The target is the Immunity protein 63 domain-containing protein from Actinomycetes.

Target sequence: MAATEKTVLQVAWQMCDVARSLDLFDASVTPELLVDEGAVTTTGLWLRVGEERSDPRHPVLTDLGFSPNVSVMFELARSSEHSDQQDEMIRLASRLLERVAGDAVLHFQFEVIWLLRRSGEMSLNERDDLWTPHRLAAVSRPYRRTTHVFSDE

Starting minibinder sequence: MREFDITEEELERRFHNVNDFWRFLRSEGFSEKEARRLLRRYFRDRFFSIFIPDPRSREERKKQ

All structures and outcomes here are computed, not measured, with each effect judged by comparing predicted interfaces.

## Candidate 1: Val18Ile + Ser49Thr

Val18, in the binder's second helix, has no consistent target contact. Ser49, in its strand, rests against target His107 and pairs with it through the backbone. The prediction is essentially unchanged, so the starting design remains the parent. Ile18 reaches target Gln109 without evident benefit, and Thr49 preserves the serine's contacts.

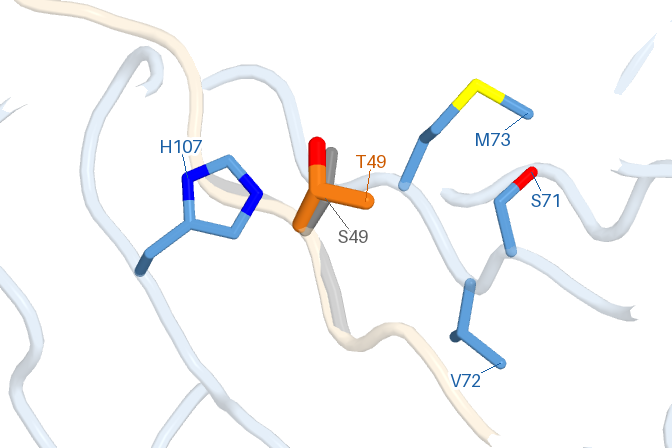
Ser49Thr with target Ser71, Val72, Met73 and His107, showing the old side chain in gray, the new in orange and the target in blue. Each close-up shows one of several predicted models, with close polar atoms joined by dashes; the text counts only contacts that most of the models share.

## Candidate 2: Leu39Ile + Ser49Thr

Leu39, in the third helix, leans on target Gln109, and Ser49 pairs with target His107. This candidate comes out ahead in the prediction and becomes the parent. Both new residues keep the same partners, so the contacts do not explain the gain. Threonine generally suits strands, but it brought no evident benefit alongside Ile18, and neither replacement is tested alone.

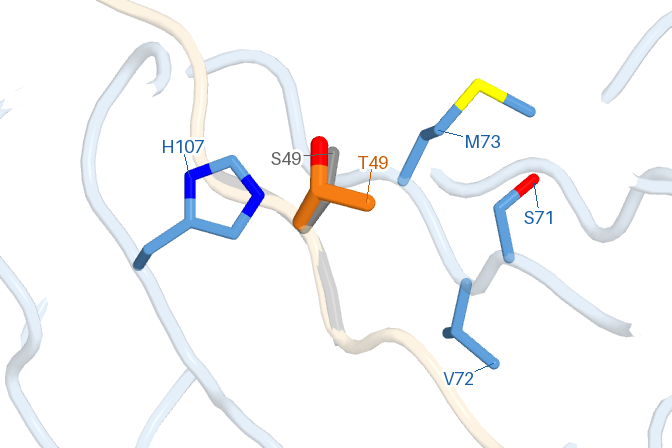
Ser49Thr beside target Ser71, Val72, Met73 and His107.

## Candidate 3: Ile52Leu

Ile52 ends the binder's strand, touching target Val100 and making backbone hydrogen bonds to Asn69 and Val70. The replacement is neutral in silico and is not kept. Leu52 retains those bonds and contacts target Val11 and Ala104, suggesting that this hydrophobic site accepts either shape.

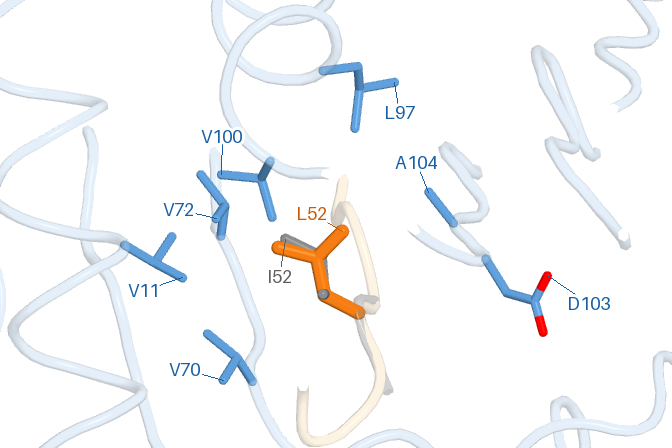
Ile52Leu among target Val11, Val70, Val100 and Ala104.

## Candidate 4: Arg44Tyr + Asp45Ser

Both positions lie in the loop before the strand. Arg44 grazes target Gln109, while Asp45 lies against target Phe108 and hydrogen-bonds through backbone to Gln109. The result is a large predicted loss, and the parent stands. The complex cannot be modelled reliably, so there are no new contacts to interpret and neither replacement can be singled out.

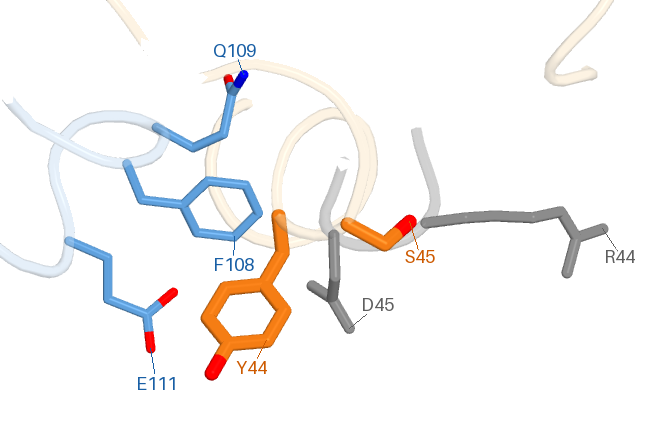
Arg44Tyr + Asp45Ser near target Phe108, Gln109 and Glu111.

## Candidate 5: Asp45Ser + Phe48Leu

Asp45 contacts target Phe108 and Gln109. Phe48, in the strand, fills a largely hydrophobic pocket formed by target Phe74, Leu76, Gln86, Met89, Phe108 and Trp114. The pair underperforms in silico and is dropped. Ser45 only brushes Gln109. Leu48 keeps its backbone pairing and reaches Leu106 and His107, but no longer fits against Phe74 or Gln86. A less completely filled pocket and a looser loop could both contribute.

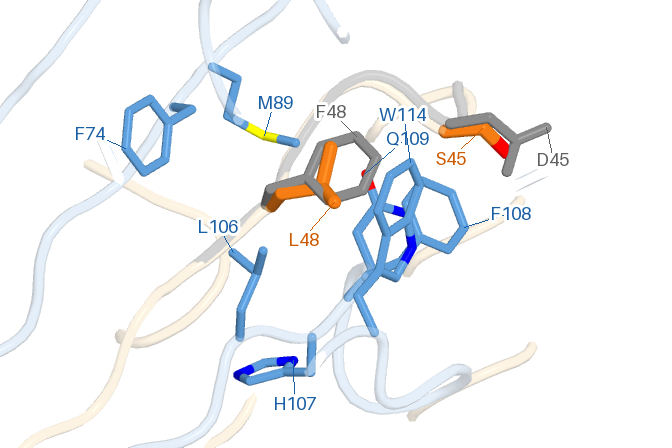
Asp45Ser + Phe48Leu with target Phe74, Met89, Phe108, Gln109 and Trp114.

## Candidate 6: Phe47Lys + Pro53Tyr

Phe47 opens the strand, lying against target Glu75 and Gln109 and pairing with the latter's backbone. Pro53, just past the strand, touches target Phe66 and Asp103. The candidate comes out far behind in the prediction and is discarded. No trustworthy binding arrangement emerges. Losing a ring at one end of the strand or a rigid proline at the other might be responsible.

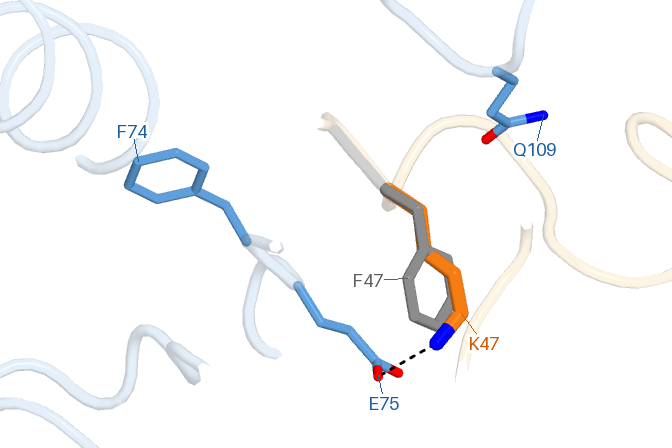
Phe47Lys beside target Phe74, Glu75 and Gln109.

## Candidate 7: Arg46His + Phe51Leu

The loop residue Arg46 forms a salt bridge with target Glu75 and contacts Leu76, Arg78 and His82. Phe51, in the strand, sits among target Glu52, His58, Val60, Pro68, Ser71, Val105, His107 and Phe110. A large predicted loss follows, leaving the parent in place. His46 gives up the salt bridge, and Leu51 falls short of His58, Val60 and Phe110. Backbone pairing survives at both positions, which suggests that it cannot make up for the shorter side chains.

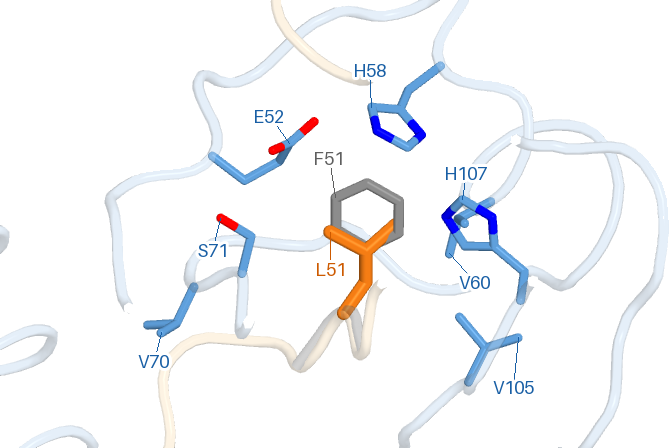
Phe51Leu among target Glu52, His58, Val60, Ser71, Val105 and His107.

## Candidate 8: Arg23Glu + Phe47Met

Arg23, in the second helix, makes a salt bridge with target Glu52, and Phe47 lies against target Glu75 and Gln109. This pair underperforms badly in silico and is not carried forward. Glu23 finds a salt bridge with target Arg53 but puts a negative charge beside Glu52. That repulsion is a plausible cause, although Met47, which keeps the same partners without a ring, may share responsibility.

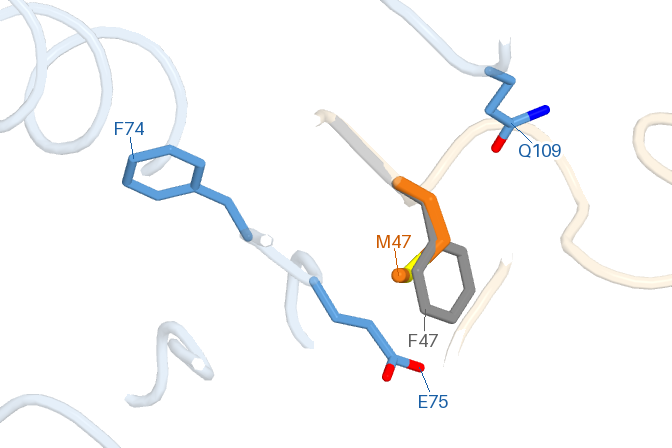
Phe47Met beside target Phe74, Glu75 and Gln109.

## Candidate 9: Asn17Leu + Glu32Val

The loop residue Asn17 touches target Met73. Glu32, in the third helix, contacts target Glu153 and sits near the similarly charged Asp63. The combination yields a predicted gain and becomes the parent. Leu17 spans target Met73 and Arg48, while Val32 rests against Asp152 and Glu153. Binder Asn19 also gains a hydrogen bond to target Glu52. Added hydrophobic contact and the removal of a negative charge from acidic surroundings are both likely contributors.

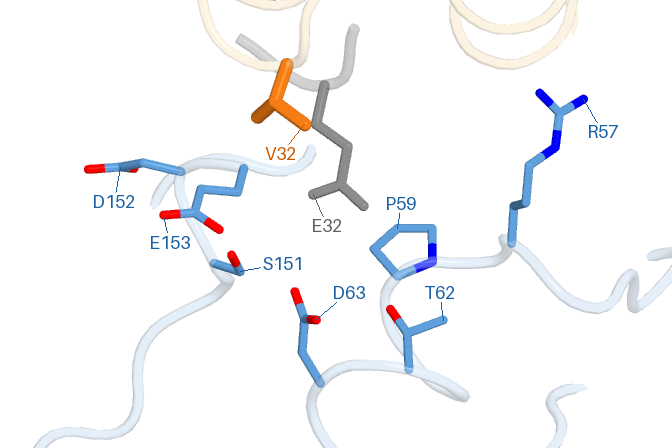
Glu32Val near target Asp63, Ser151, Asp152 and Glu153.

## Candidate 10: Glu60Arg

Glu60, in the fourth helix, has no regular partner on the target. Reversing its charge makes no appreciable difference to the prediction, and the parent is retained. Arg60 finds no lasting contact either, so this position probably lies outside the interface.

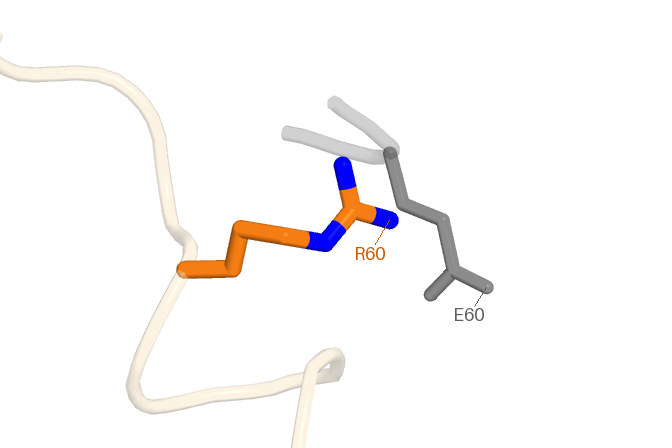
Glu60Arg, with the old binder laid onto the new pose and no target residue close enough to draw.

## Candidate 11: Asp45Phe + Phe47Met

Asp45 contacts target Phe108 and Gln109, and in this parent Phe47 touches target Met73 as well as Glu75 and Gln109. The candidate comes out behind in the prediction and is set aside. Phe45 adds no partners despite its bulk, and Met47 loses Met73. Both candidates with Met47 fare poorly, hinting that a ring is preferred here, but each carries another replacement.

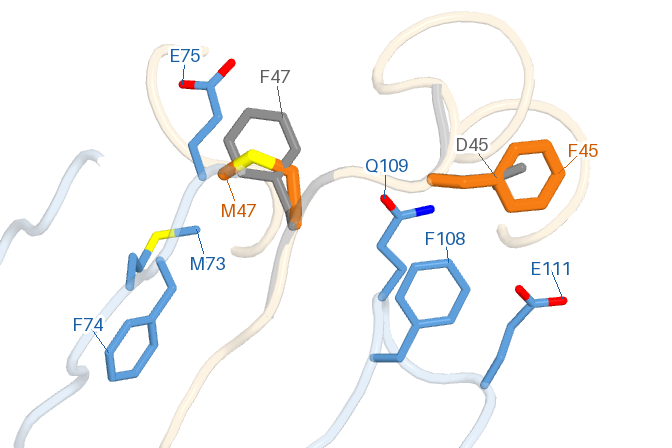
Asp45Phe + Phe47Met with target Met73, Glu75, Phe108 and Gln109.

## Candidate 12: Ile39Gln + Ile50Leu

Ile39 leans on target Gln109. Ile50, midway along the strand, pairs with the backbone of target Val72 and nestles against Phe74, Ala93 and Leu106. The predicted loss is large, so the parent is unchanged. Gln39 only skims Gln109 and Phe110, while Leu50 trades contact with Phe74 for Val72 and Leu97. A polar residue may sit poorly at 39, and leucine lacks the branching next to the backbone that suits isoleucine to strands.

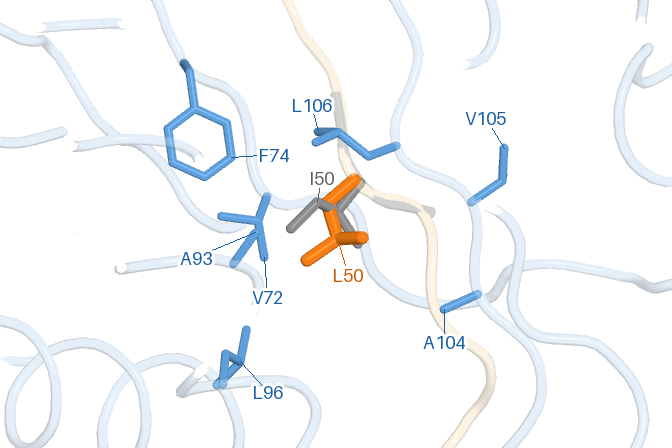
Ile50Leu among target Val72, Phe74, Ala93 and Leu106.

## Candidate 13: Phe48Tyr

Phe48 occupies the pocket lined by target Phe74, Leu76, Met89, Phe108 and Trp114. The tyrosine version outperforms the parent in silico and takes its place. Tyr48 keeps all these contacts and adds a hydrogen bond to target Gln86. As the only replacement, it can take the credit: the ring probably fills the pocket as before while the hydroxyl satisfies a polar neighbour.

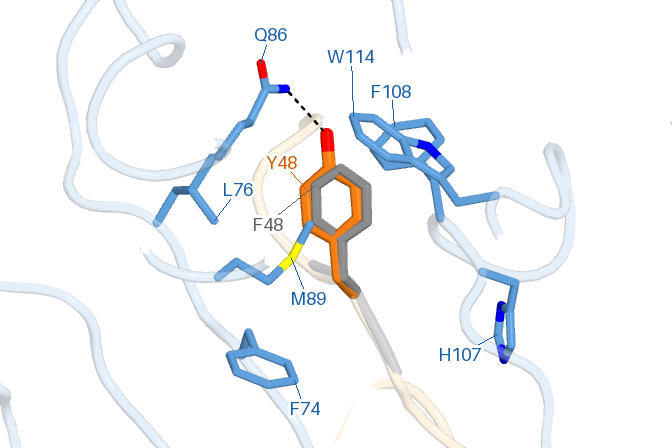
Phe48Tyr among target Phe74, Leu76, Gln86, Met89, Phe108 and Trp114.

## Candidate 14: Phe43Leu + Asp54Tyr

Phe43, in the third helix, has only glancing contact with target Gln109. Asp54, in the loop after the strand, hydrogen-bonds to target Thr7 and touches Asn69. Together they give a predicted loss and are not kept. Leu43 remains peripheral. Tyr54 lies against Thr7 and Val70 and bonds through backbone to Asn69, but the hydrogen bonds to Thr7 from binder positions 54 and 56 both disappear. Those polar links may be worth more than the added bulk, though Leu43 could also disturb the binder's own fold.

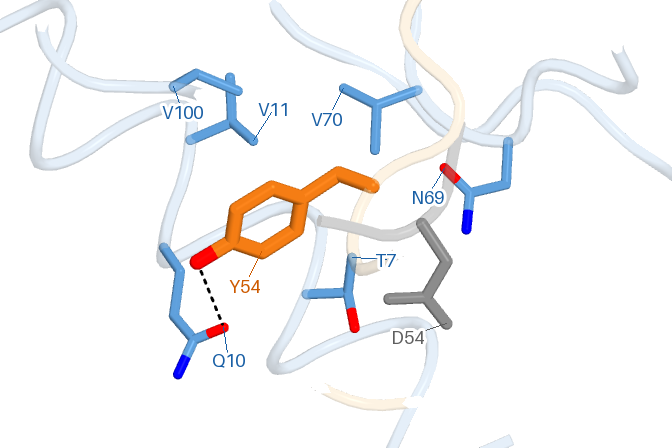
Asp54Tyr near target Thr7, Val11, Asn69 and Val70.

## Candidate 15: Ile50Leu + Ile52Arg

Ile50 contacts target Val72, Phe74, Ala93 and Leu106, while Ile52 contacts target Val11, Val70 and Ala104. The candidate falls far behind in the prediction, and the parent stays. Leu50 again loses Phe74, and this time Ala93 too. Arg52 hydrogen-bonds to the backbone of target Ala101 but leaves Val11 and brings a charge into a hydrophobic site. Since leucine was tolerated at 52, that charge is suspect, as is the recurring Leu50.

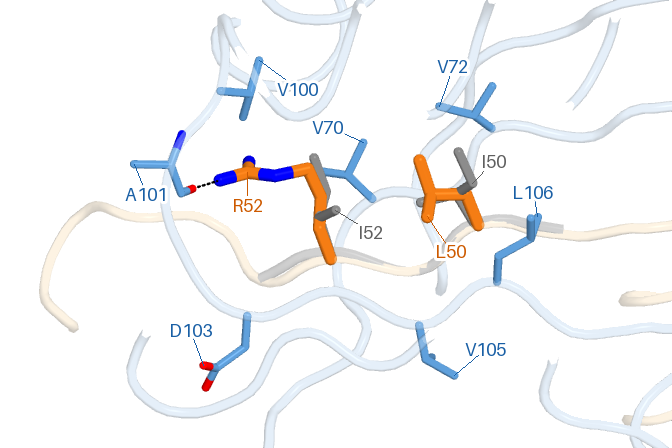
Ile50Leu + Ile52Arg with target Val70, Val72, Val100, Ala101 and Leu106.

## Candidate 16: Val32Gln + Phe47Tyr

Val32 touches target Asp152, and Phe47 lies against target Glu75 and Gln109. This pair comes out ahead in the prediction and becomes the parent. Gln32 hydrogen-bonds to target Asp63 and the backbones of Ser151 and Glu153, and binder Arg26, Ser31 and Lys33 gain contacts with the same target tail. Tyr47 keeps its ring contacts and adds a hydrogen bond to Glu75. Both supply neutral donors to acidic surroundings, a likely benefit that cannot be divided between them.

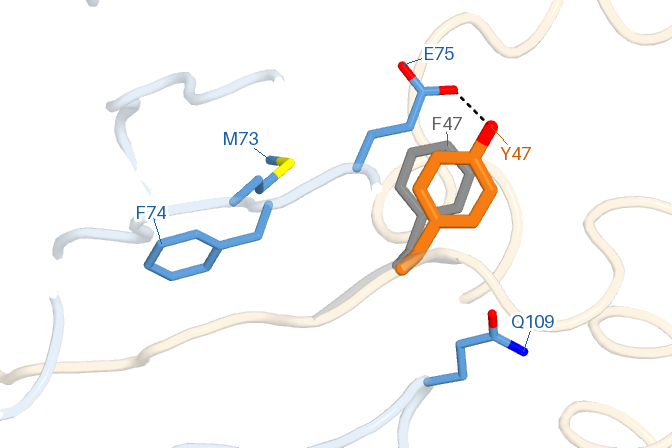
Phe47Tyr beside target Met73, Phe74, Glu75 and Gln109.

## The best design and what the target wants

Candidate 16 is the best overall, with a confidently modelled interface and a large predicted gain over the start. It carries Asn17Leu + Glu32Gln + Leu39Ile + Phe47Tyr + Phe48Tyr + Ser49Thr.

Final sequence: MREFDITEEELERRFHLVNDFWRFLRSEGFSQKEARRLIRRYFRDRYYTIFIPDPRSREERKKQ

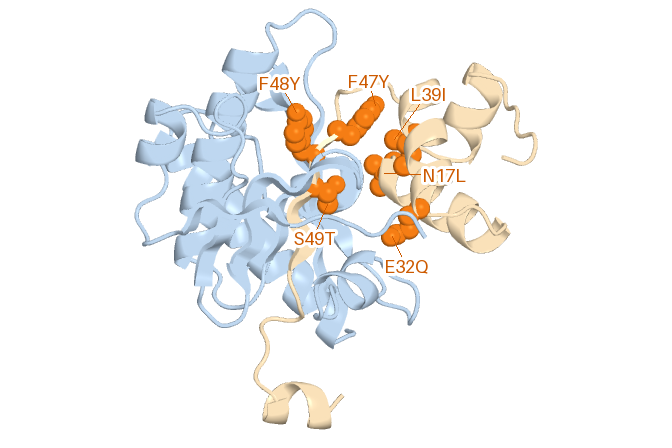
The final complex, with the target pale blue, the binder pale orange and side chains that differ from the start as orange spheres.

The predictions favor an interface built on binder residues 47 to 52, a strand that pairs with target segments 69 to 74 and 105 to 109. They favor aromatic rings at 47, 48 and 51, with tyrosine reaching target Glu75 from 47 and Gln86 from 48. Isoleucine suits 50, either isoleucine or leucine suits 52, and threonine fits at 49. Around the strand, they favor hydrophobic residues at 17 and 39, arginines at 23 and 46 facing target Glu52 and Glu75, and glutamine at 32 beside target Asp63 and the acidic tail.

The predictions argue against negative charge at 23 or 32, losing the strand's rings, leucine at 50, charge at 52, and the replacements tried at loop positions 44, 45, 53 and 54. These cautions rest on paired replacements, so they are less certain than the isolated predicted gain from Tyr48.